The target is the CARD domain of mouse (Mus musculus) caspase-1.

Target sequence: MADKILRAKRKQFINSVSIGTINGLLDELLEKRVLNQEEMDKIKLANITAMDKARDLCDHVSKKGPQASQIFITYICNEDCYLAGILELQS

Starting nanobody (VHH) binder, numbered sequentially along the chain: QWQLVESGGGLVQAGGSLRLSCTASGFTLGGYSFGWYRQTAGNEREWVAFIFTSGTTGYADSVKGRFTISRDNAKNTVYLQMNSLKPEDTAVYYCAAFGRRSHDPSWGQGTPVTVSS

The two are predicted to dock like this:
Amino acid sequence: MADKILRAKRKQFINSVSIGTINGLLDELLEKRVLNQEEMDKIKLANITAMDKARDLCDHVSKKGPQASQIFITYICNEDCYLAGILELQS
Amino acid sequence: QWQLVESGGGLVQAGGSLRLSCTASGFTLGGYSFGWYRQTAGNEREWVAFIFTSGTTGYADSVKGRFTISRDNAKNTVYLQMNSLKPEDTAVYYCAAFGRRSHDPSWGQGTPVTVSS
């Protein structure tokens, strides 16, 4: 369910997210063990622009399944209400 | 005080090779991941290669099989071996260091590479 939501909102997320929210997501996902250090490092090092980081991050998390995707969505809802509004994540 | 210095750039003929160096001063390489990047005039920087603290490496598709990143922690230096160079590889090359939790890299000043046909 949550991974399908993330895939449906992919374009809007990439186009709307700030670098601050991307960095916060990376930190949260590492803390929650959704990402390991090398996965986080790859997203940071191989992607220069915020849009490229957002694309790689969103795709990586959605591939990890519904639980990982729910952590991602919950972070946005709690920490970036503007983005949560744009993505229509309130249910 | 805390800086990265790229060197080894220059003019080379197509098909040639260069070895770029990125030497750290004021800090020790061992806790950092590194990337090589390049930039042509009027364009954004482009990722070329990374090396993690584990030694795991990765490359952009445009350089796979031609470029090799490596590190020598004893010399506090990261290398980019560039083989089979093409005119399209002409750029200023930068190295950058990433700490484990840092989101902002530390950049070097760049070393220019020109590949003539």
């Amino acid at each position: 369910m949550a991974d399908k939501i993330l895939r449906a909102k992919r374009k809007q997320f990439i186009n709307s997210v700030s670098i601050g929210t991307i960095n916060g997501l990376l930190d949260e996902l590492l803390e929650k063990r959704v990402l390991n250090q090398e996965e986080m490092d790859k997203i940071k090092l191989a992607n220069i622009t915020a849009m490229d980081k957002a694309r790689d991050l969103c795709d990586h998390v959605s591939k990890k399944g519904p639980q990982a995707s729910q952590i991602f969505i919950t972070y946005i809802c709690n920490e970036d209400c503007y983005l949560a509004g744009i993505l229509e994540l309130q249910s | 005080q805390w800086q990265l210095v790229e060197s080894g750039g220059g003019l080379v003929q197509a098909g040639g090779s260069l070895r770029l160096s990125c030497t750290a001063s004021g800090f020790t390489l061992g806790g950092y991941s590194f990337g090589w990047y390049r930039q042509t005039a009027g364009n954004e920087r482009e990722w070329v290669a990374f090396i993690f603290t584990s030694g795991t490496t990765g490359y952009a598709d445009s350089v796979k099989g031609r470029f090799t990143i490596s590190r020598d922690n004893a010399k506090n230096t990261v290398y980019l071996q560039m083989n089979s160079l093409k005119p399209e590889d002409t750029a200023v090359y930068y190295c950058a260091a990433f700490g484990r939790r840092s989101h902002d890299p530390s950049w070097g000043q760049g070393t220019p590479v020109t590949v003539s046909s």

Every structure and binding outcome described here comes from computational prediction, and none is measured.

## Round 1: Phe34Ile

Q: What follows from Phe34Ile, which trades an aromatic ring for a branched aliphatic side chain in the binder's CDR1?

A: Predicted binding is essentially unchanged, and the starting design remains the template, the best design so far. Both side chains only graze the target's Leu45, which may be why the swap matters little. The binder's Phe50 stops packing against that leucine, at no evident net cost.

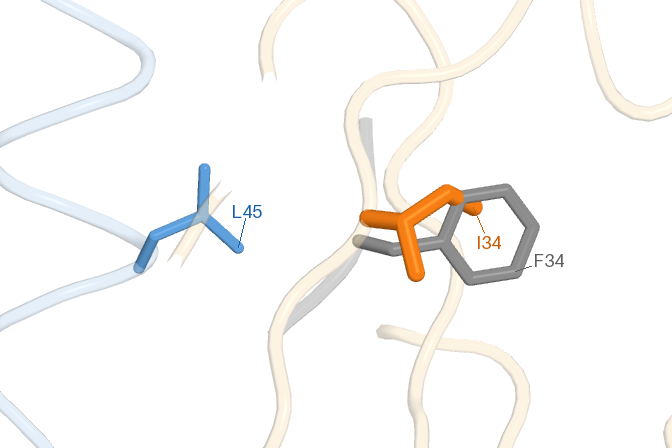
Phe34Ile beside target Leu45, with the old side chain in gray, the new one in orange and the target residue in blue. Only one of the repeated predictions is pictured each time, with dashes for its possible hydrogen bonds; the text counts only contacts that most of the models share.

## Round 2: Ser33Thr

Q: Ser33Thr adds a methyl group to the neighboring CDR1 residue. How does the design fare?

A: The change is expected to hurt. In the template, Ser33 forms a hydrogen bond with the target's Asp41, whereas the threonine variant cannot be placed on the target with confidence. Threonine keeps the hydroxyl, so the likely trouble is its extra branch, which could crowd the site or turn the hydroxyl away.

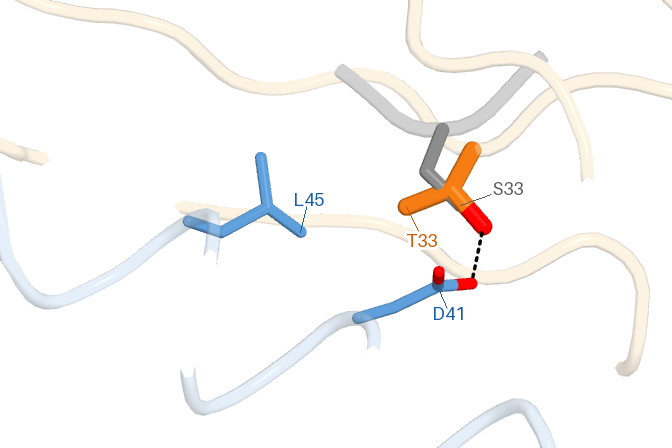
Ser33Thr with target residues Asp41 and Leu45.

## Round 3: Phe52Arg

Q: What does Phe52Arg, a positive charge in CDR2, do?

A: Predicted binding is greatly reduced. Phe52 lies against Glu38, Asp41 and Lys42 on a target helix, and with arginine no reliable binding arrangement emerges. Nearby acids might seem to invite a positive charge, but charged side chains also have nonpolar stems, and a flat ring probably covers these better than a flexible arginine does.

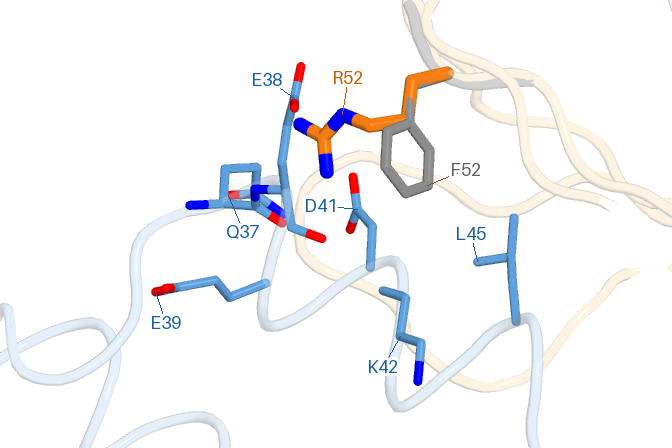
Phe52Arg laid onto the template's pose, with target residues including Glu38, Asp41 and Lys42.

## Round 4: His103Ile

Q: In CDR3, His103Ile replaces a polar ring with a branched hydrocarbon. What is the effect?

A: This is expected to hurt badly. His103 rests on the target's Asn23 and Leu26 and hydrogen-bonds to its Asp27, while the variant's position on the target is uncertain. Isoleucine offers neither a flat ring nor a hydrogen-bonding side chain, and either loss could matter.

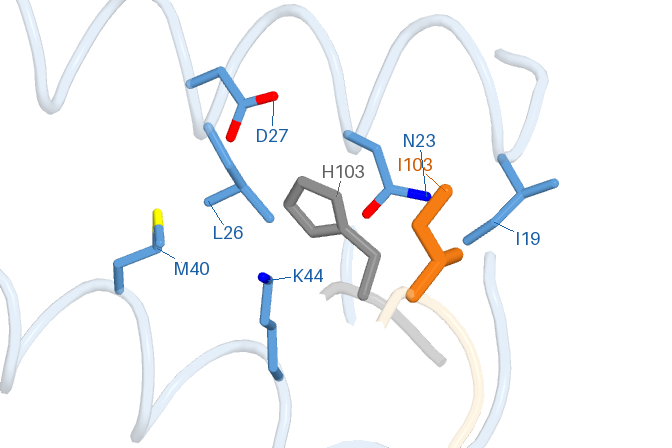
His103Ile among target residues including Asn23, Leu26 and Asp27.

## Round 5: Ser33Tyr

Q: Ser33Tyr puts the CDR1 hydroxyl at the end of an aromatic ring. How does that compare with the template?

A: Predicted binding falls sharply. Serine's hydrogen bond to target Asp41 gives way to a complex too uncertain to read. Threonine and tyrosine both keep a hydroxyl, and the larger fares worse, suggesting that this position has room only for a small side chain.

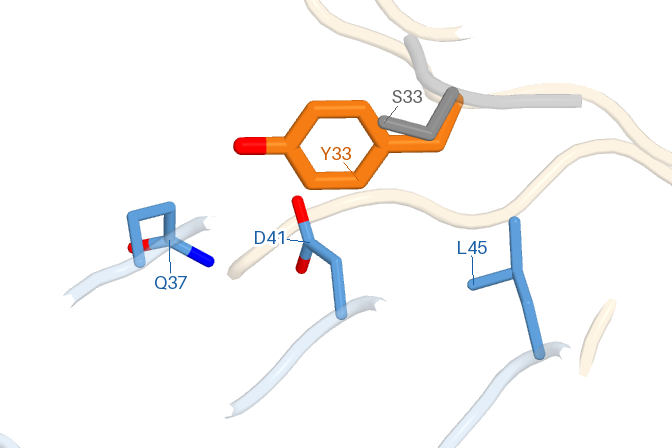
Ser33Tyr laid onto the template's pose, with target Gln37, Asp41 and Leu45.

## Round 6: His103Asn

Q: What happens with His103Asn, which puts a small amide in CDR3?

A: Predicted binding is much reduced. Asparagine could in principle donate a hydrogen bond to target Asp27 as histidine does, yet the variant finds no convincing fit. Polarity alone seems insufficient, perhaps because the shorter amide cannot reach the acid while also covering the target's Asn23 and Leu26.

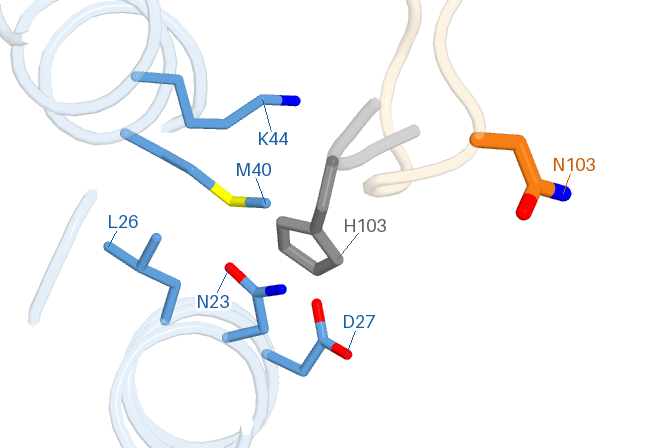
His103Asn laid onto the template's pose, near target Asn23, Leu26 and Asp27.

## Round 7: Arg101Ile

Q: Arg101Ile removes a positive charge from CDR3. Which way does the prediction move?

A: The change is expected to hurt. Arg101 only brushes the target's Lys44, but its replacement leaves the binder without a dependable placement. So light a contact does not explain the result. An effect on the loop's shape or charge is possible.

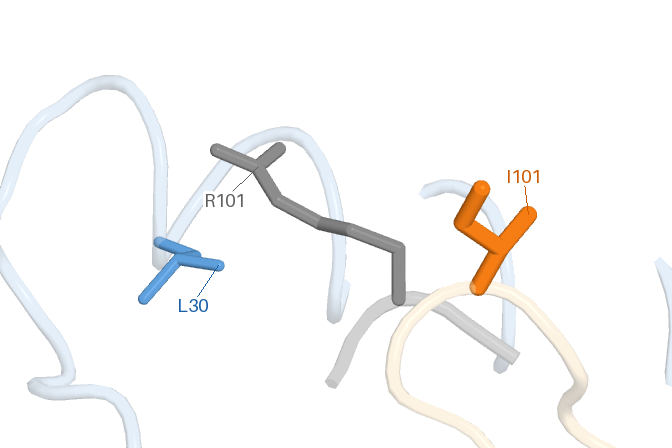
Arg101Ile with target Leu30.

## Round 8: Asp104Glu

Q: Asp104Glu lengthens an acidic CDR3 side chain by one methylene. What results?

A: Predicted binding is improved, and Asp104Glu joins the template. Neither acid holds a steady contact with the target in this comparison, but the binder's adjacent His103 gains a hydrogen bond to the backbone of target Asn23. The benefit may therefore be indirect, through a loop that seats the histidine better.

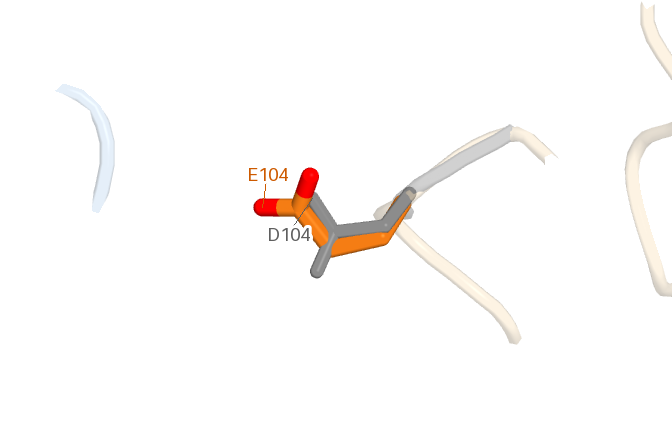
Asp104Glu, with no target residue close enough to be drawn.

## Round 9: Phe34Val

Q: With Glu104 in place, what does Phe34Val do in CDR1?

A: It is expected to help and is carried forward. Valine, like phenylalanine, scarcely reaches target Leu45, but the binder's Ser33 now packs against that leucine. A smaller residue may let CDR1 settle differently. Isoleucine is neutral on the earlier template, so simply removing the ring is unlikely to be the whole explanation.

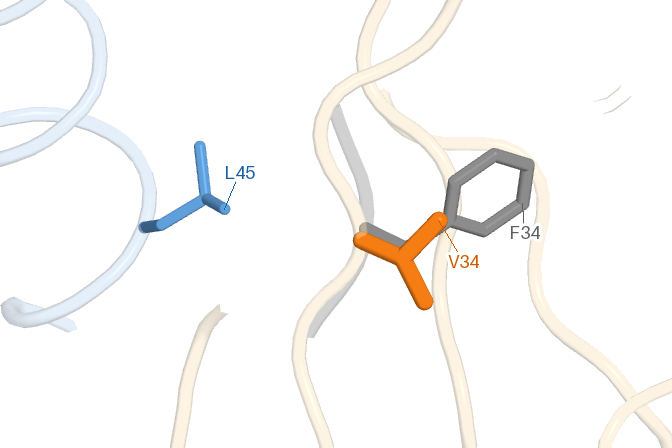
Phe34Val beside target Leu45.

## Round 10: His103Asn

Q: How does His103Asn behave now that the template carries Val34 and Glu104?

A: Predicted binding again drops steeply. Here His103 hydrogen-bonds to the target's Asn23 and Asp27 and packs against both, as well as Leu26. The asparagine variant yields no trustworthy complex. The same result on two templates suggests that the need is local to this position.

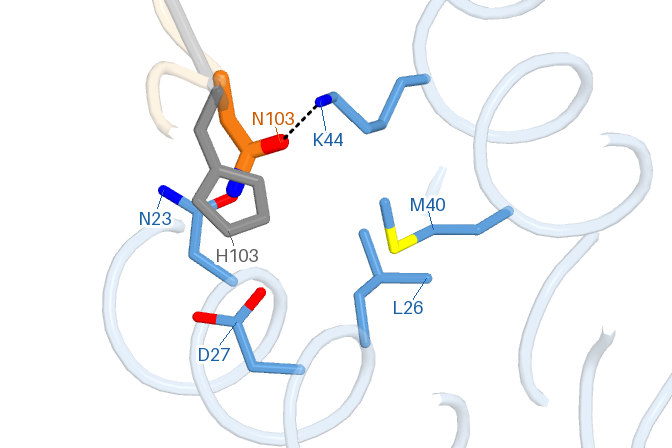
His103Asn with target residues including Asn23, Leu26 and Asp27.

## Round 11: Ser102Tyr

Q: Ser102Tyr brings a large aromatic side chain into CDR3. What is the outcome?

A: The change is expected to hurt severely. Ser102 uses its backbone to hydrogen-bond with target Lys44, and with tyrosine the binding mode is unresolved. Tyrosine has the same backbone groups, so its bulk may keep the loop from lying close enough to use them.

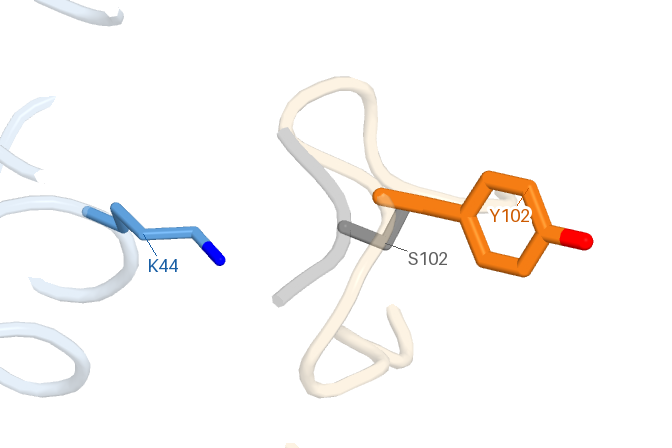
Ser102Tyr beside target Lys44.

## Round 12: Phe98His

Q: What comes of Phe98His, which swaps a nonpolar ring for a polar one early in CDR3?

A: Predicted binding is strongly reduced. Histidine still sits against target Leu45, as phenylalanine does, but other contacts go. The binder's Phe50 leaves target Ala46, and its His103 loses both the hydrogen bond to target Asn23 and its packing against Asp27. A polar ring is plausibly a poor partner for leucine, with effects that spread along CDR3.

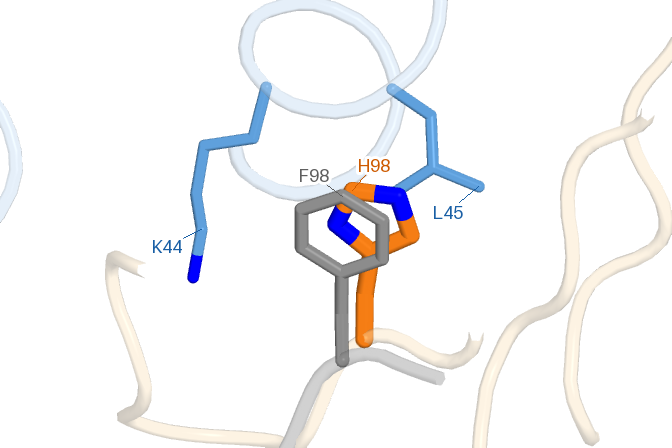
Phe98His with target Lys44 and Leu45.

## Round 13: His103Gln

Q: His103Gln supplies an amide with more reach than asparagine. How does it do?

A: It is expected to hurt a great deal. Glutamine keeps none of histidine's steady contacts with target Asn23, Leu26 and Asp27. The backbone hydrogen bond to target Lys44 passes from the binder's Ser102 to Arg101, while Ser102 now touches Asn23 and bonds through its backbone to Asp27. The binder's Phe50 also loses target Ala46. The loop appears to slip by one residue, with serine as a poor stand-in for the ring.

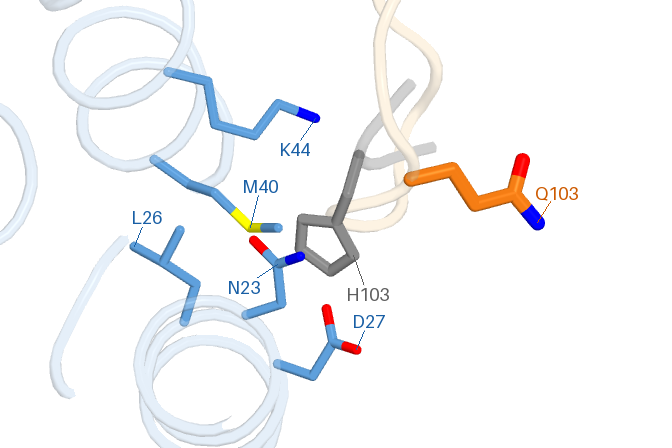
His103Gln with target residues including Asn23, Asp27 and Lys44.

## Round 14: Ser102Asn

Q: What is the effect of Ser102Asn, a modestly larger polar residue in CDR3?

A: Predicted binding is reduced. The backbone hydrogen bond to target Lys44 survives, but the binder's His103 loses its bond to target Asn23, and Phe50 its contact with target Ala46. Asparagine costs less than tyrosine, consistent with a position where added bulk increasingly disturbs the loop.

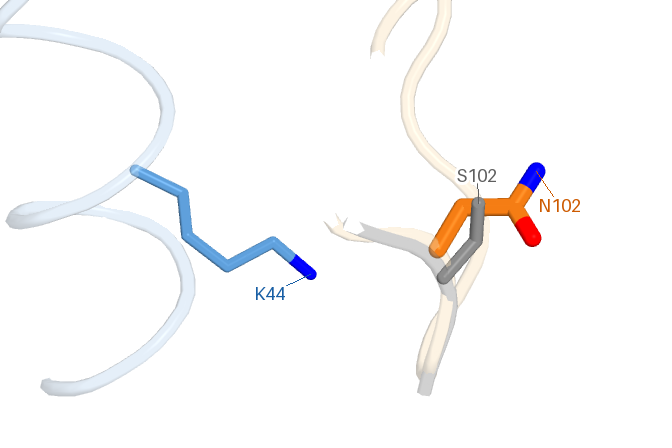
Ser102Asn beside target Lys44.

## Round 15: His103Ser

Q: His103Ser leaves a short side chain bearing a hydroxyl. Where does this variant stand?

A: Its predicted binding is far below the template's. Serine makes no lasting contact with the target, whereas histidine engages Asn23, Leu26 and Asp27. The binder's Phe50 also comes away from target Ala46. Serine is probably too short to cover this patch of helix.

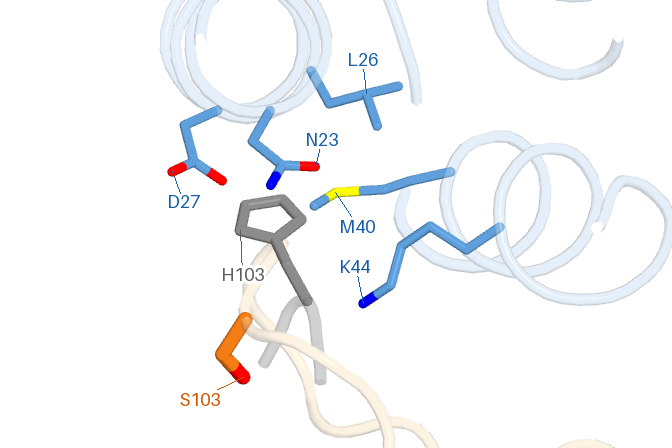
His103Ser with target residues including Asn23, Leu26 and Asp27.

## Round 16: Phe98Leu

Q: Phe98Leu exchanges a CDR3 ring for an aliphatic side chain. What follows?

A: The change is expected to help, and it enters the template. Where phenylalanine packs only against target Leu45, leucine also reaches Asp41 and Lys44. The binder's Ser33 shifts its packing from target Leu45 to Asp41, and its framework Arg45 meets target Ile48, although its Phe50 gives up target Leu45 and Ala46. Set beside the histidine result, this suggests that position 98 needs a nonpolar side chain of suitable shape, which need not be aromatic.

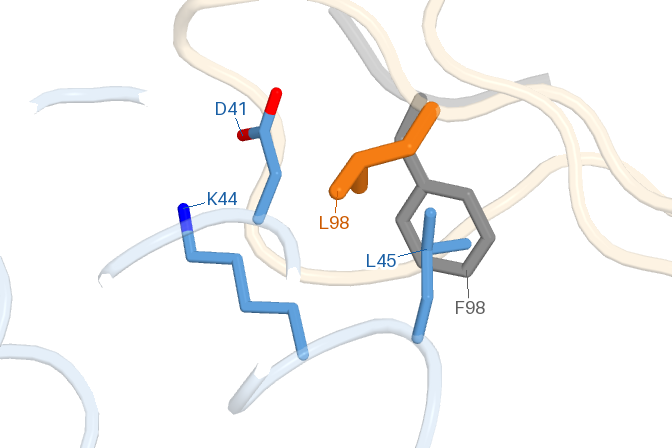
Phe98Leu with target Asp41, Lys44 and Leu45.

## Round 17: His103Phe

Q: How does the template respond to His103Phe, which replaces the imidazole with a benzene ring?

A: Predicted binding is reduced, so histidine stays. Phenylalanine preserves the packing against target Asn23 and Asp27 but cannot form the hydrogen bond to Asp27. The penalty is smaller than for the other replacements here, though on a different template. A reasonable inference is that both the flat ring and its hydrogen-bonding nitrogen contribute.

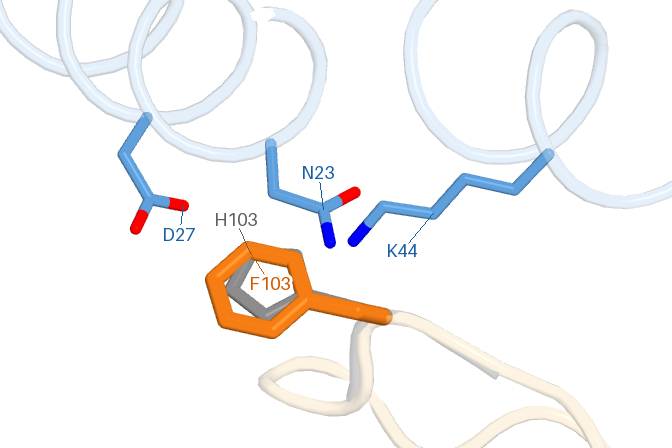
His103Phe with target Asn23, Asp27 and Lys44.

## What the predictions favor

The best design of the series is Phe34Val + Phe98Leu + Asp104Glu. Its predicted binding is greatly improved over the start, and its interface is modelled with moderate confidence.

Final sequence: QWQLVESGGGLVQAGGSLRLSCTASGFTLGGYSVGWYRQTAGNEREWVAFIFTSGTTGYADSVKGRFTISRDNAKNTVYLQMNSLKPEDTAVYYCAALGRRSHEPSWGQGTPVTVSS

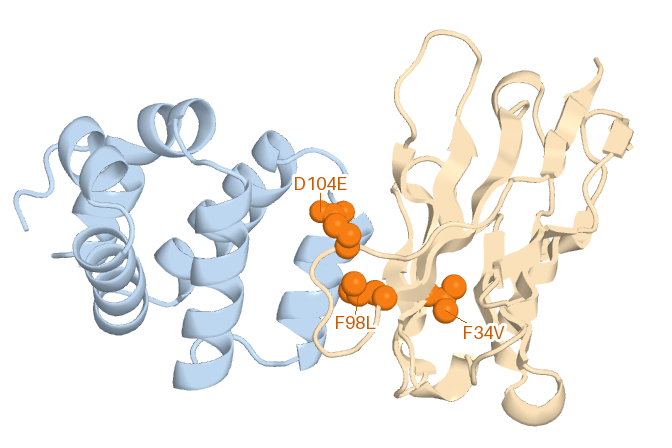
The whole final complex, with the target in pale blue, the binder in pale orange and the side chains of Phe34Val + Phe98Leu + Asp104Glu as orange spheres.

In CDR3, the predictions favor histidine at 103, packed against target Asn23 and Asp27 and hydrogen-bonded to the latter. They also favor a small serine at 102, whose backbone binds target Lys44, and a nonpolar leucine at 98 against target Asp41, Lys44 and Leu45. Glutamate is preferred at 104, where the final model shows a salt bridge to target Lys53, although that contact is not steady when the change is first made.

In CDR1 and CDR2, they favor serine at 33 to bond with target Asp41, a compact valine at 34, and phenylalanine at 52 across target Glu38, Asp41 and Lys42. Other binder residues contribute contacts but are not varied, so their preferences are unknown. Phe50, Ser54 and Arg100 meet the target's Lys42, Glu38 and Gln37 respectively, while framework Tyr37, Arg45 and Trp47 together cover the target's Leu45, Ala46 and Ile48.

The predictions argue against extra bulk at binder positions 33 and 102, arginine at 52, a polar ring at 98, isoleucine in place of Arg101, and every replacement tried for His103.